# Nanobody mutations against a Katanobacteria four-helix bundle protein

A lone methionine lies among the arginines and lysines of a mostly helical site on the target, a four-helix bundle protein from Katanobacteria. All structures and effects described here came from computational prediction, not from measurement.

Target: MLSRQDQLVERLTKFALDCANLLKSLSLTEQNKIYGKQLVRSSSSIGANYVEATVASSKKEFANCVNIARREAKESLYWLNLLRKVSNSTDFIDLVDESEQILRILSAMVKTSKLE

Starting nanobody: QVQLQESGGGSVQAGGSLTLSCAASGYTLSDHVVGWFRQAPGKENEGVAAIIVPVGRTTYADSVKGRFTISRDNAKDTVYLRMNSLKPEDTAIYYCASFSIRSRDIDEWEYWGQGTQVTVSS

Computed backbone of the complex, before any changes:
Amino acid sequence: MLSRQDQLVERLTKFALDCANLLKSLSLTEQNKIYGKQLVRSSSSIGANYVEATVASSKKEFANCVNIARREAKESLYWLNLLRKVSNSTDFIDLVDESEQILRILSAMVKTSKLE
Amino acid sequence: QVQLQESGGGSVQAGGSLTLSCAASGYTLSDHVVGWFRQAPGKENEGVAAIIVPVGRTTYADSVKGRFTISRDNAKDTVYLRMNSLKPEDTAIYYCASFSIRSRDIDEWEYWGQGTQVTVSS
Repeated sequence: MLSRQDQLVERLTKFALDCANLLKSLSLTEQNKIYGKQLVRSSSSIGANYVEATVASSKKEFANCVNIARREAKESLYWLNLLRKVSNSTDFIDLVDESEQILRILSAMVKTSKLE
Repeated sequence: QVQLQESGGGSVQAGGSLTLSCAASGYTLSDHVVGWFRQAPGKENEGVAAIIVPVGRTTYADSVKGRFTISRDNAKDTVYLRMNSLKPEDTAIYYCASFSIRSRDIDEWEYWGQGTQVTVSS
């Protein structure tokens, strides 16, 4: 049975894969290729940095790693909104919402890590 | 009406235990962060414990780690603080607070309870 941290890792992994899969359905315009490459990098970096946070040896190291993941989530939201606008597609609505939820959860983790 | 209310405070001997409750009414805690804070006489308010309800992650101040446990009843909009091995230094007014993860300013705790007194005698 997965821990709460493992369950979030799975959620972040699914988000990155869902982003990559949605990009496969887009026409191969220069804009979609450029913005898509950025989204693939940023969306996968969320989980990578959160995984680093799960093995942090201090509250400071944990907060730093989660903050990097949070910035990657914010960047992913930016690329998703650009891709939504240039594609005129409603297929992005669920991913935009998920990116916002991820961003807000990671932001709360940074805030609560300062609890002392 | 939207409010948080603490209960479970009281007086105990050092080494004793108490469980505080924080109940939300008028809203749900499912997308909230809930925190416990305390203020001892002549001291600043300090954070004690927090739970990020959507993901179940808990955090504790070093001064209470290993002695206090924050938890949530999944069926209720209630968060608990179980306090074990209480010390006279834990004497304070305890407040619960919450904010929605969707709030515009997550640096602010949106809702606060009225506080409940905990007194630990030697």

Numbering is sequential along each chain rather than by an antibody scheme. Initially, the nanobody's CDR2 loop covered target Ile105, Ala108, Met109 and Thr112, while CDR3 made backbone hydrogen bonds with target Arg104 and Lys111. Each candidate was compared with the parent sequence, the best design at that point. All mutations were in the nanobody.

## 1. Position 54

With tyrosine in place of Pro54 in CDR2, the predicted effect was strongly negative. The proline had no steady target contact, yet the candidate could not be placed reliably. Contacts do not explain this, though proline's rigidity may have shaped the loop.

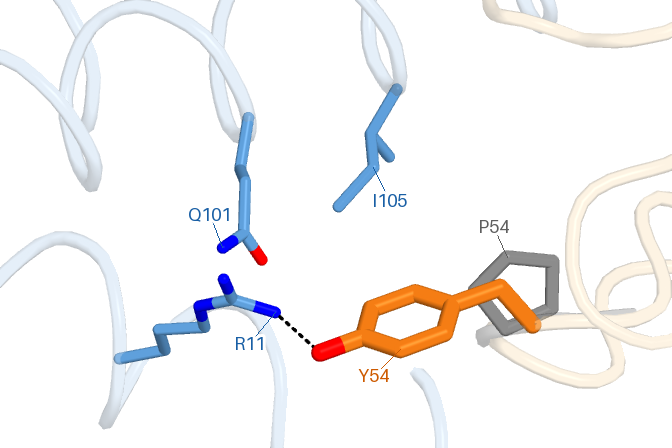
Tyrosine in place of Pro54 near target Arg11, Gln101 and Ile105, with the old side chain gray, the new one orange and target residues blue. The close-ups each come from a single predicted structure, whose polar contacts are dashed; some don't hold up in repeat predictions, and the text doesn't count them.

## 2. Position 57

Asparagine in place of Arg57 in CDR2 gave a better predicted binder. Arginine had rested against target Phe62 and Met109. Asparagine retained only Met109, while framework Phe37 gained contact with target Leu115. A shorter, neutral side chain may suit this positively charged surface. The candidate became the parent sequence.

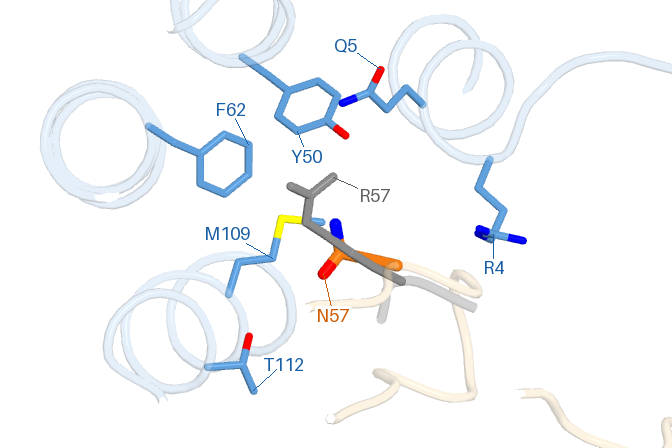
Asparagine in place of Arg57, with target Phe62, Met109 and Thr112.

## 3. Positions 56 and 107

Carrying tyrosine in place of Gly56 and valine in place of Asp107, this candidate was predicted to bind worse. Tyrosine lay against target Arg4, which glycine had only grazed. Valine preserved the backbone hydrogen bond with target Lys111, but nanobody Ile101 lost its packing against target Arg104. Removing an acid near the lysine may have contributed. Neither mutation was kept.

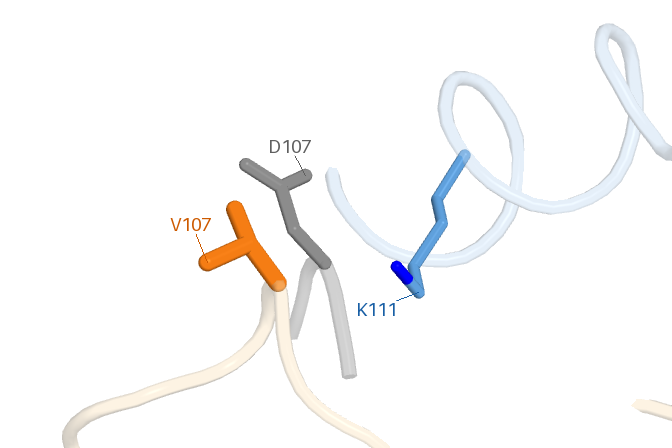
Valine in place of Asp107, with target Lys111.

## 4. Position 59

Leucine in place of Thr59 had a large negative predicted effect. This CDR2 threonine had contacted target Thr112, and with leucine the binding arrangement became uncertain. The position may have little room for a larger side chain.

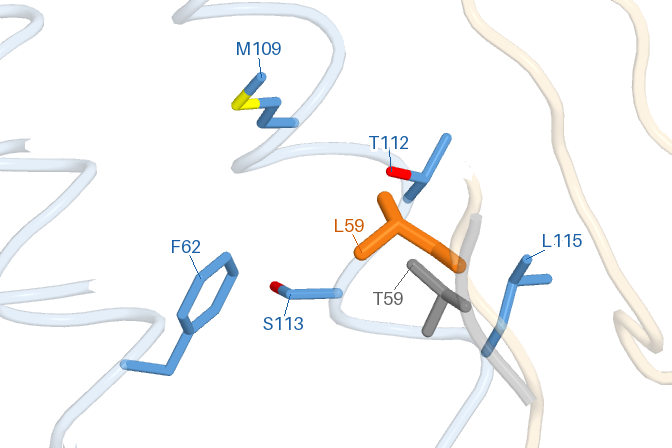
Leucine in place of Thr59, with target Met109, Thr112 and Leu115.

## 5. Positions 55 and 106

Leucine in place of Val55, with glutamate in place of Ile106, made a much poorer predicted binder. Leucine retained target Ile105 and added a backbone hydrogen bond with target Arg4, which also neared the like-charged nanobody Arg72. Glutamate merely brushed target Lys111, losing isoleucine's backbone bond there and its contact with target Ser107. Nanobody Ile101 and Asp107 also lost backbone bonds, although Glu108 gained one. A loosened CDR3 may account for the decline.

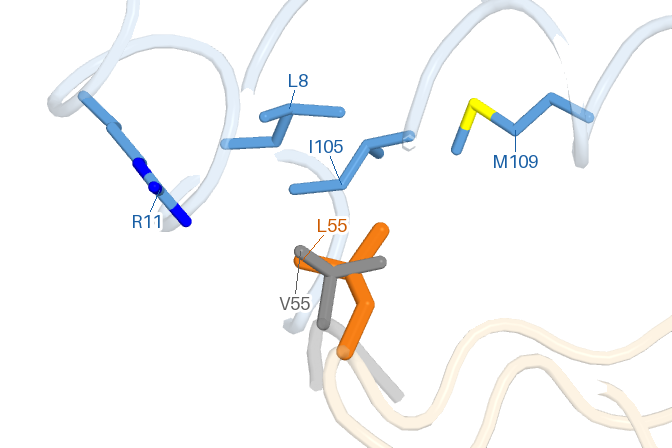
Leucine in place of Val55, with target Arg11, Ile105 and Met109.

## 6. Positions 59 and 101

The predicted effect of histidine in place of Thr59 and aspartate in place of Ile101 was strongly negative. The original residues had contacted target Thr112 and Arg104, respectively, and no dependable complex emerged without them. Crowding at 59 or lost hydrophobic contact at 101 could have been responsible.

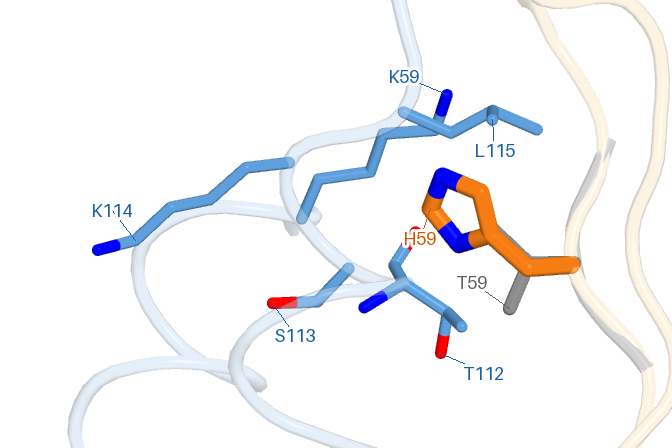
Histidine in place of Thr59, overlaid on the parent pose, with target Thr112, Ser113 and Leu115.

## 7. Positions 106 and 108

Aspartate in place of Ile106 and histidine in place of Glu108 yielded a poorer predicted binder. Aspartate gave up isoleucine's hold on target Ser107 and Lys111, only skimming the lysine, and histidine lost glutamate's faint contact with it. Nanobody Ile101 and Arg102 lost backbone bonds with target Arg104, and Trp109 left Lys111. Again, an acid at 106 accompanied a less engaged CDR3.

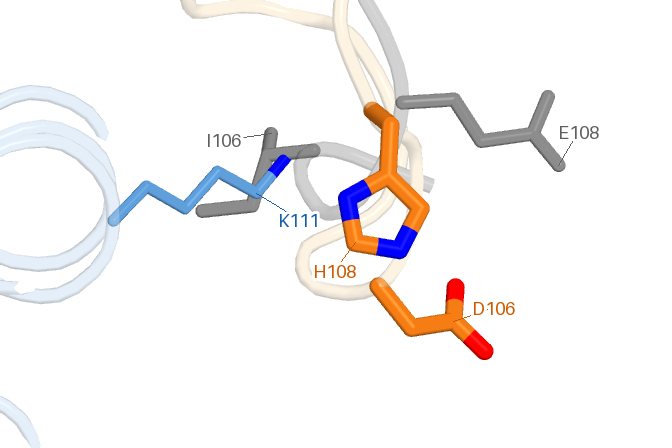
Aspartate in place of Ile106 and histidine in place of Glu108 near target Lys111, with the parent overlaid on the new pose.

## 8. Positions 52 and 109

A candidate with glutamate in place of Ile52 and tyrosine in place of Trp109 was predicted to bind far worse. Isoleucine had covered target Ala108 and Met109, and tryptophan had lain against target Lys111. The new pose was unreliable. Charge on a nonpolar patch is a plausible cause, as is the smaller aromatic ring.

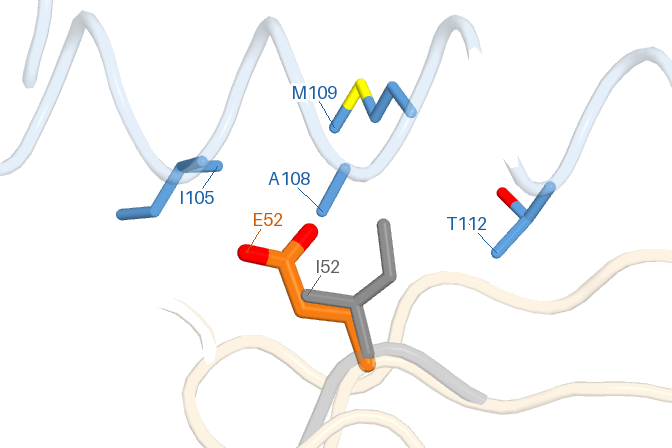
Glutamate in place of Ile52, overlaid on the parent pose, with target Ile105, Ala108, Met109 and Thr112.

## 9. Positions 33 and 102

Leucine in place of Val33 and asparagine in place of Arg102 produced a much poorer predicted binder. The CDR1 valine had lightly touched target Ala108 and Thr112, while arginine had contacted and backbone-bonded target Arg104 despite their like charges. With no trustworthy pose, neither mutation could be singled out.

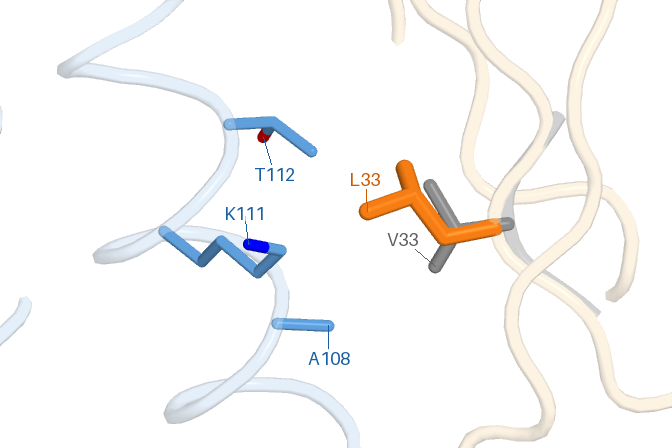
Leucine in place of Val33, overlaid on the parent pose, with target Ala108, Lys111 and Thr112.

## 10. Positions 56 and 102

For aspartate in place of Gly56 and glutamine in place of Arg102, the predicted effect was positive. Aspartate turned a marginal contact with target Arg4 into close packing and a backbone hydrogen bond, and nanobody Thr58 also bonded to Arg4. Glutamine kept the backbone bond with target Arg104, removed the like-charge pairing and added hydrogen bonds with target Gln101 and Arg104. Both mutations plausibly suited the basic surface, though their contributions were not separated. Together with Asn57, they defined the new parent sequence.

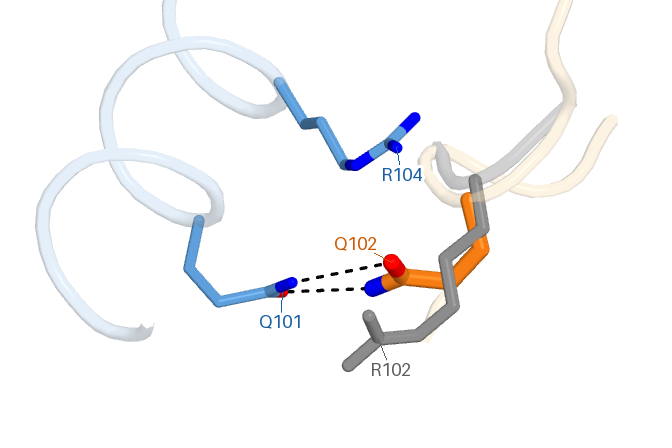
Glutamine in place of Arg102, with target Gln101 and Arg104.

## 11. Positions 55 and 106

With glutamine in place of both Val55 and Ile106, the nanobody was predicted to bind much worse. Gln55 still reached target Ile105. Gln106 retained the backbone bond with target Lys111 but no longer nestled against it or Ser107, and nanobody Phe99 lost target Ala108. Both positions may prefer nonpolar side chains.

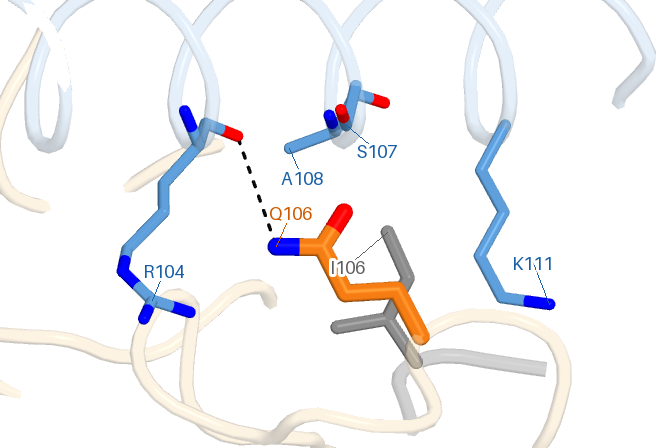
Glutamine in place of Ile106, with target Arg104, Ser107, Ala108 and Lys111.

## 12. Position 109

Aspartate in place of Trp109 had a strongly negative predicted effect. The tryptophan had lain against target Lys111, and the candidate found no convincing pose. A broad ring along the lysine's hydrocarbon chain apparently mattered more than an opposite charge.

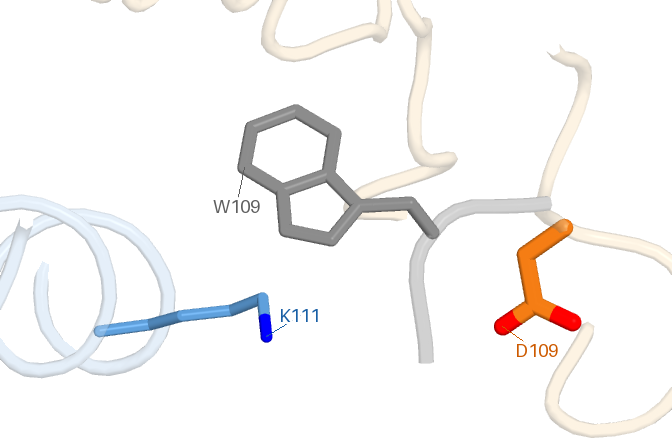
Aspartate in place of Trp109, overlaid on the parent pose, with target Lys111.

## 13. Position 55

Alone, glutamine in place of Val55 gave a poorer predicted binder. Contact with target Ile105 persisted, but nanobody Thr58 lost its bond to target Arg4 and Phe99 lost target Ala108. A polar amide probably matched Ile105 less well than valine. The steeper decline in candidate 11 suggested that Gln106 had carried its own cost.

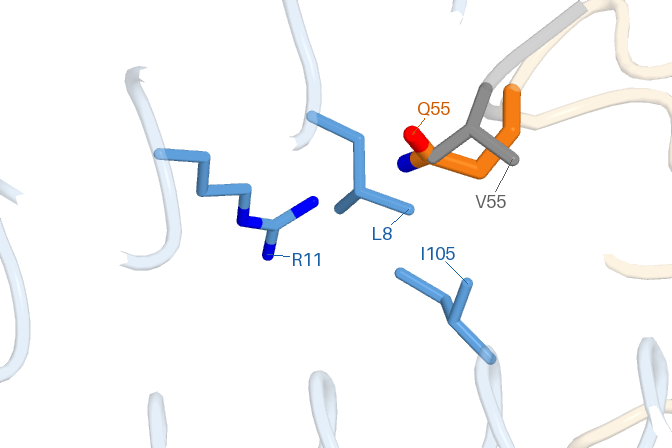
Glutamine in place of Val55, with target Leu8, Arg11 and Ile105.

## 14. Position 58

Isoleucine in place of Thr58 left predicted binding about the same. The hydrogen bond to target Arg4 disappeared, while nanobody Ile52 gained contact with target Thr112. That bond was either dispensable or compensated for. The parent sequence was retained.

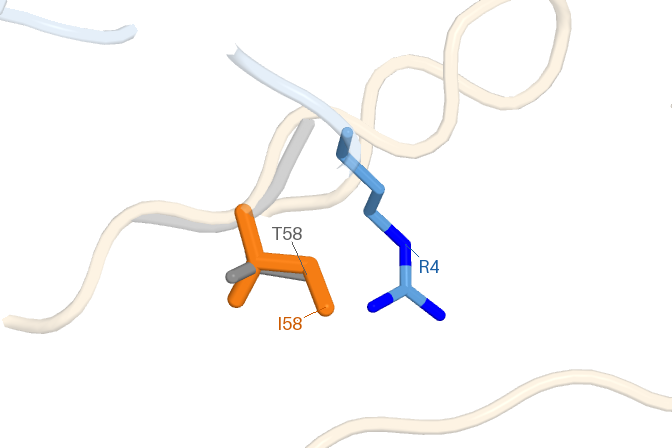
Isoleucine in place of Thr58, with target Arg4.

## 15. Position 55

Arginine in place of Val55 was predicted to bind far worse. It kept target Ile105 and added a backbone bond with target Arg4, but brought positive charge near target Arg11. Nanobody Thr58, Phe99 and Ile101 all lost interactions. Repulsion and bulk may have disturbed the fit.

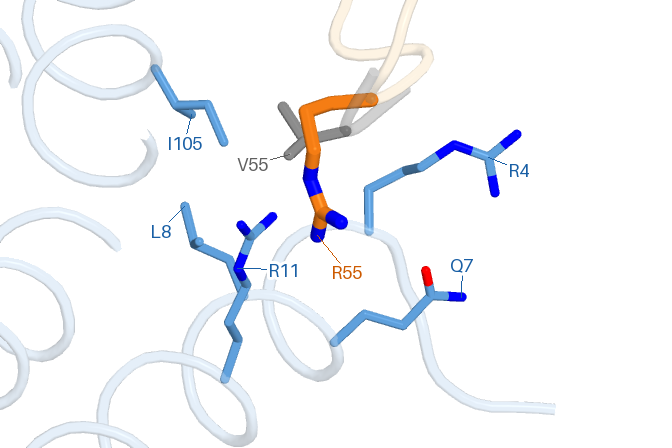
Arginine in place of Val55, with target Arg4, Arg11 and Ile105.

## 16. Positions 55 and 106

The predicted effect of isoleucine in place of Val55 and leucine in place of Ile106 was roughly neutral. Ile55 maintained contact with target Ile105. Leu106 lost the backbone bond with target Lys111 and only grazed that residue, Arg104 and Ser107, while nanobody Ile52 gained target Thr112. Preserving hydrophobic character may explain the tolerance. The parent sequence stayed unchanged.

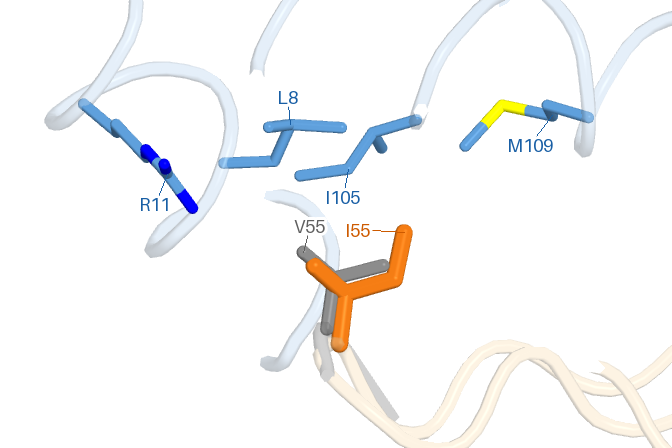
Isoleucine in place of Val55, with target Leu8, Arg11, Ile105 and Met109.

## 17. Positions 55 and 101

Aspartate in place of Val55, together with tyrosine in place of Ile101, resulted in a far poorer predicted binder. The original residues had rested against target Ile105 and Arg104, respectively, and the candidate's placement was uncertain. Charge at 55 or bulk at 101 could explain this.

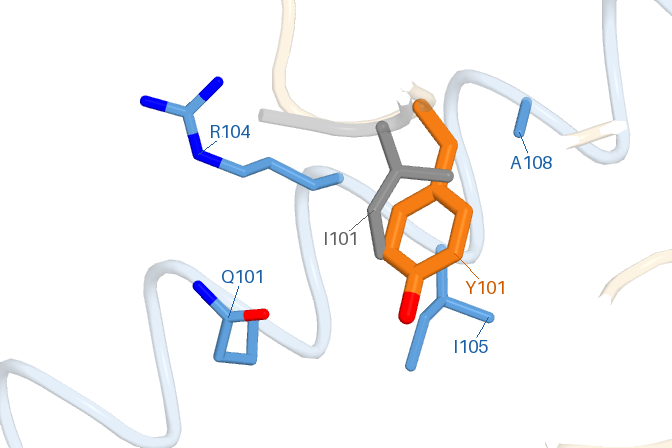
Tyrosine in place of Ile101, overlaid on the parent pose, with target Gln101, Arg104, Ile105 and Ala108.

## What the predictions favored

Candidate 10, carrying Asp56, Asn57 and Gln102, was the best design. It had a confidently modelled interface and was predicted to bind far better than the starting nanobody.

Final sequence: QVQLQESGGGSVQAGGSLTLSCAASGYTLSDHVVGWFRQAPGKENEGVAAIIVPVDNTTYADSVKGRFTISRDNAKDTVYLRMNSLKPEDTAIYYCASFSIQSRDIDEWEYWGQGTQVTVSS

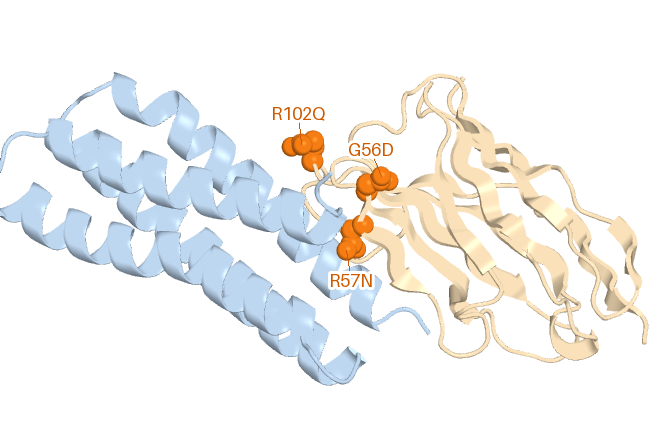
The final complex, with the target pale blue, the nanobody pale orange and side chains that differ from the start as orange spheres.

The predictions favored hydrophobic cover for the target's helical face: nanobody Ile52 against Ala108 and Met109, and valine or a similar side chain at 55 against Ile105. In CDR3, they favored Ile101 against target Arg104, and Phe99, Trp109 and an aliphatic residue at 106 around target Lys111, supported by backbone hydrogen bonds to both basic residues.

The gains came with less positive charge on the nanobody: asparagine at 57 beside target Met109 and, as a pair, aspartate at 56 by target Arg4 and glutamine at 102 by target Gln101 and Arg104. Acids were not generally favored, however, since every candidate that put one in place of a hydrophobic contact residue was predicted to bind worse. The predictions also argued against polar or charged side chains at 55, larger ones at 59, and tyrosine in place of Pro54.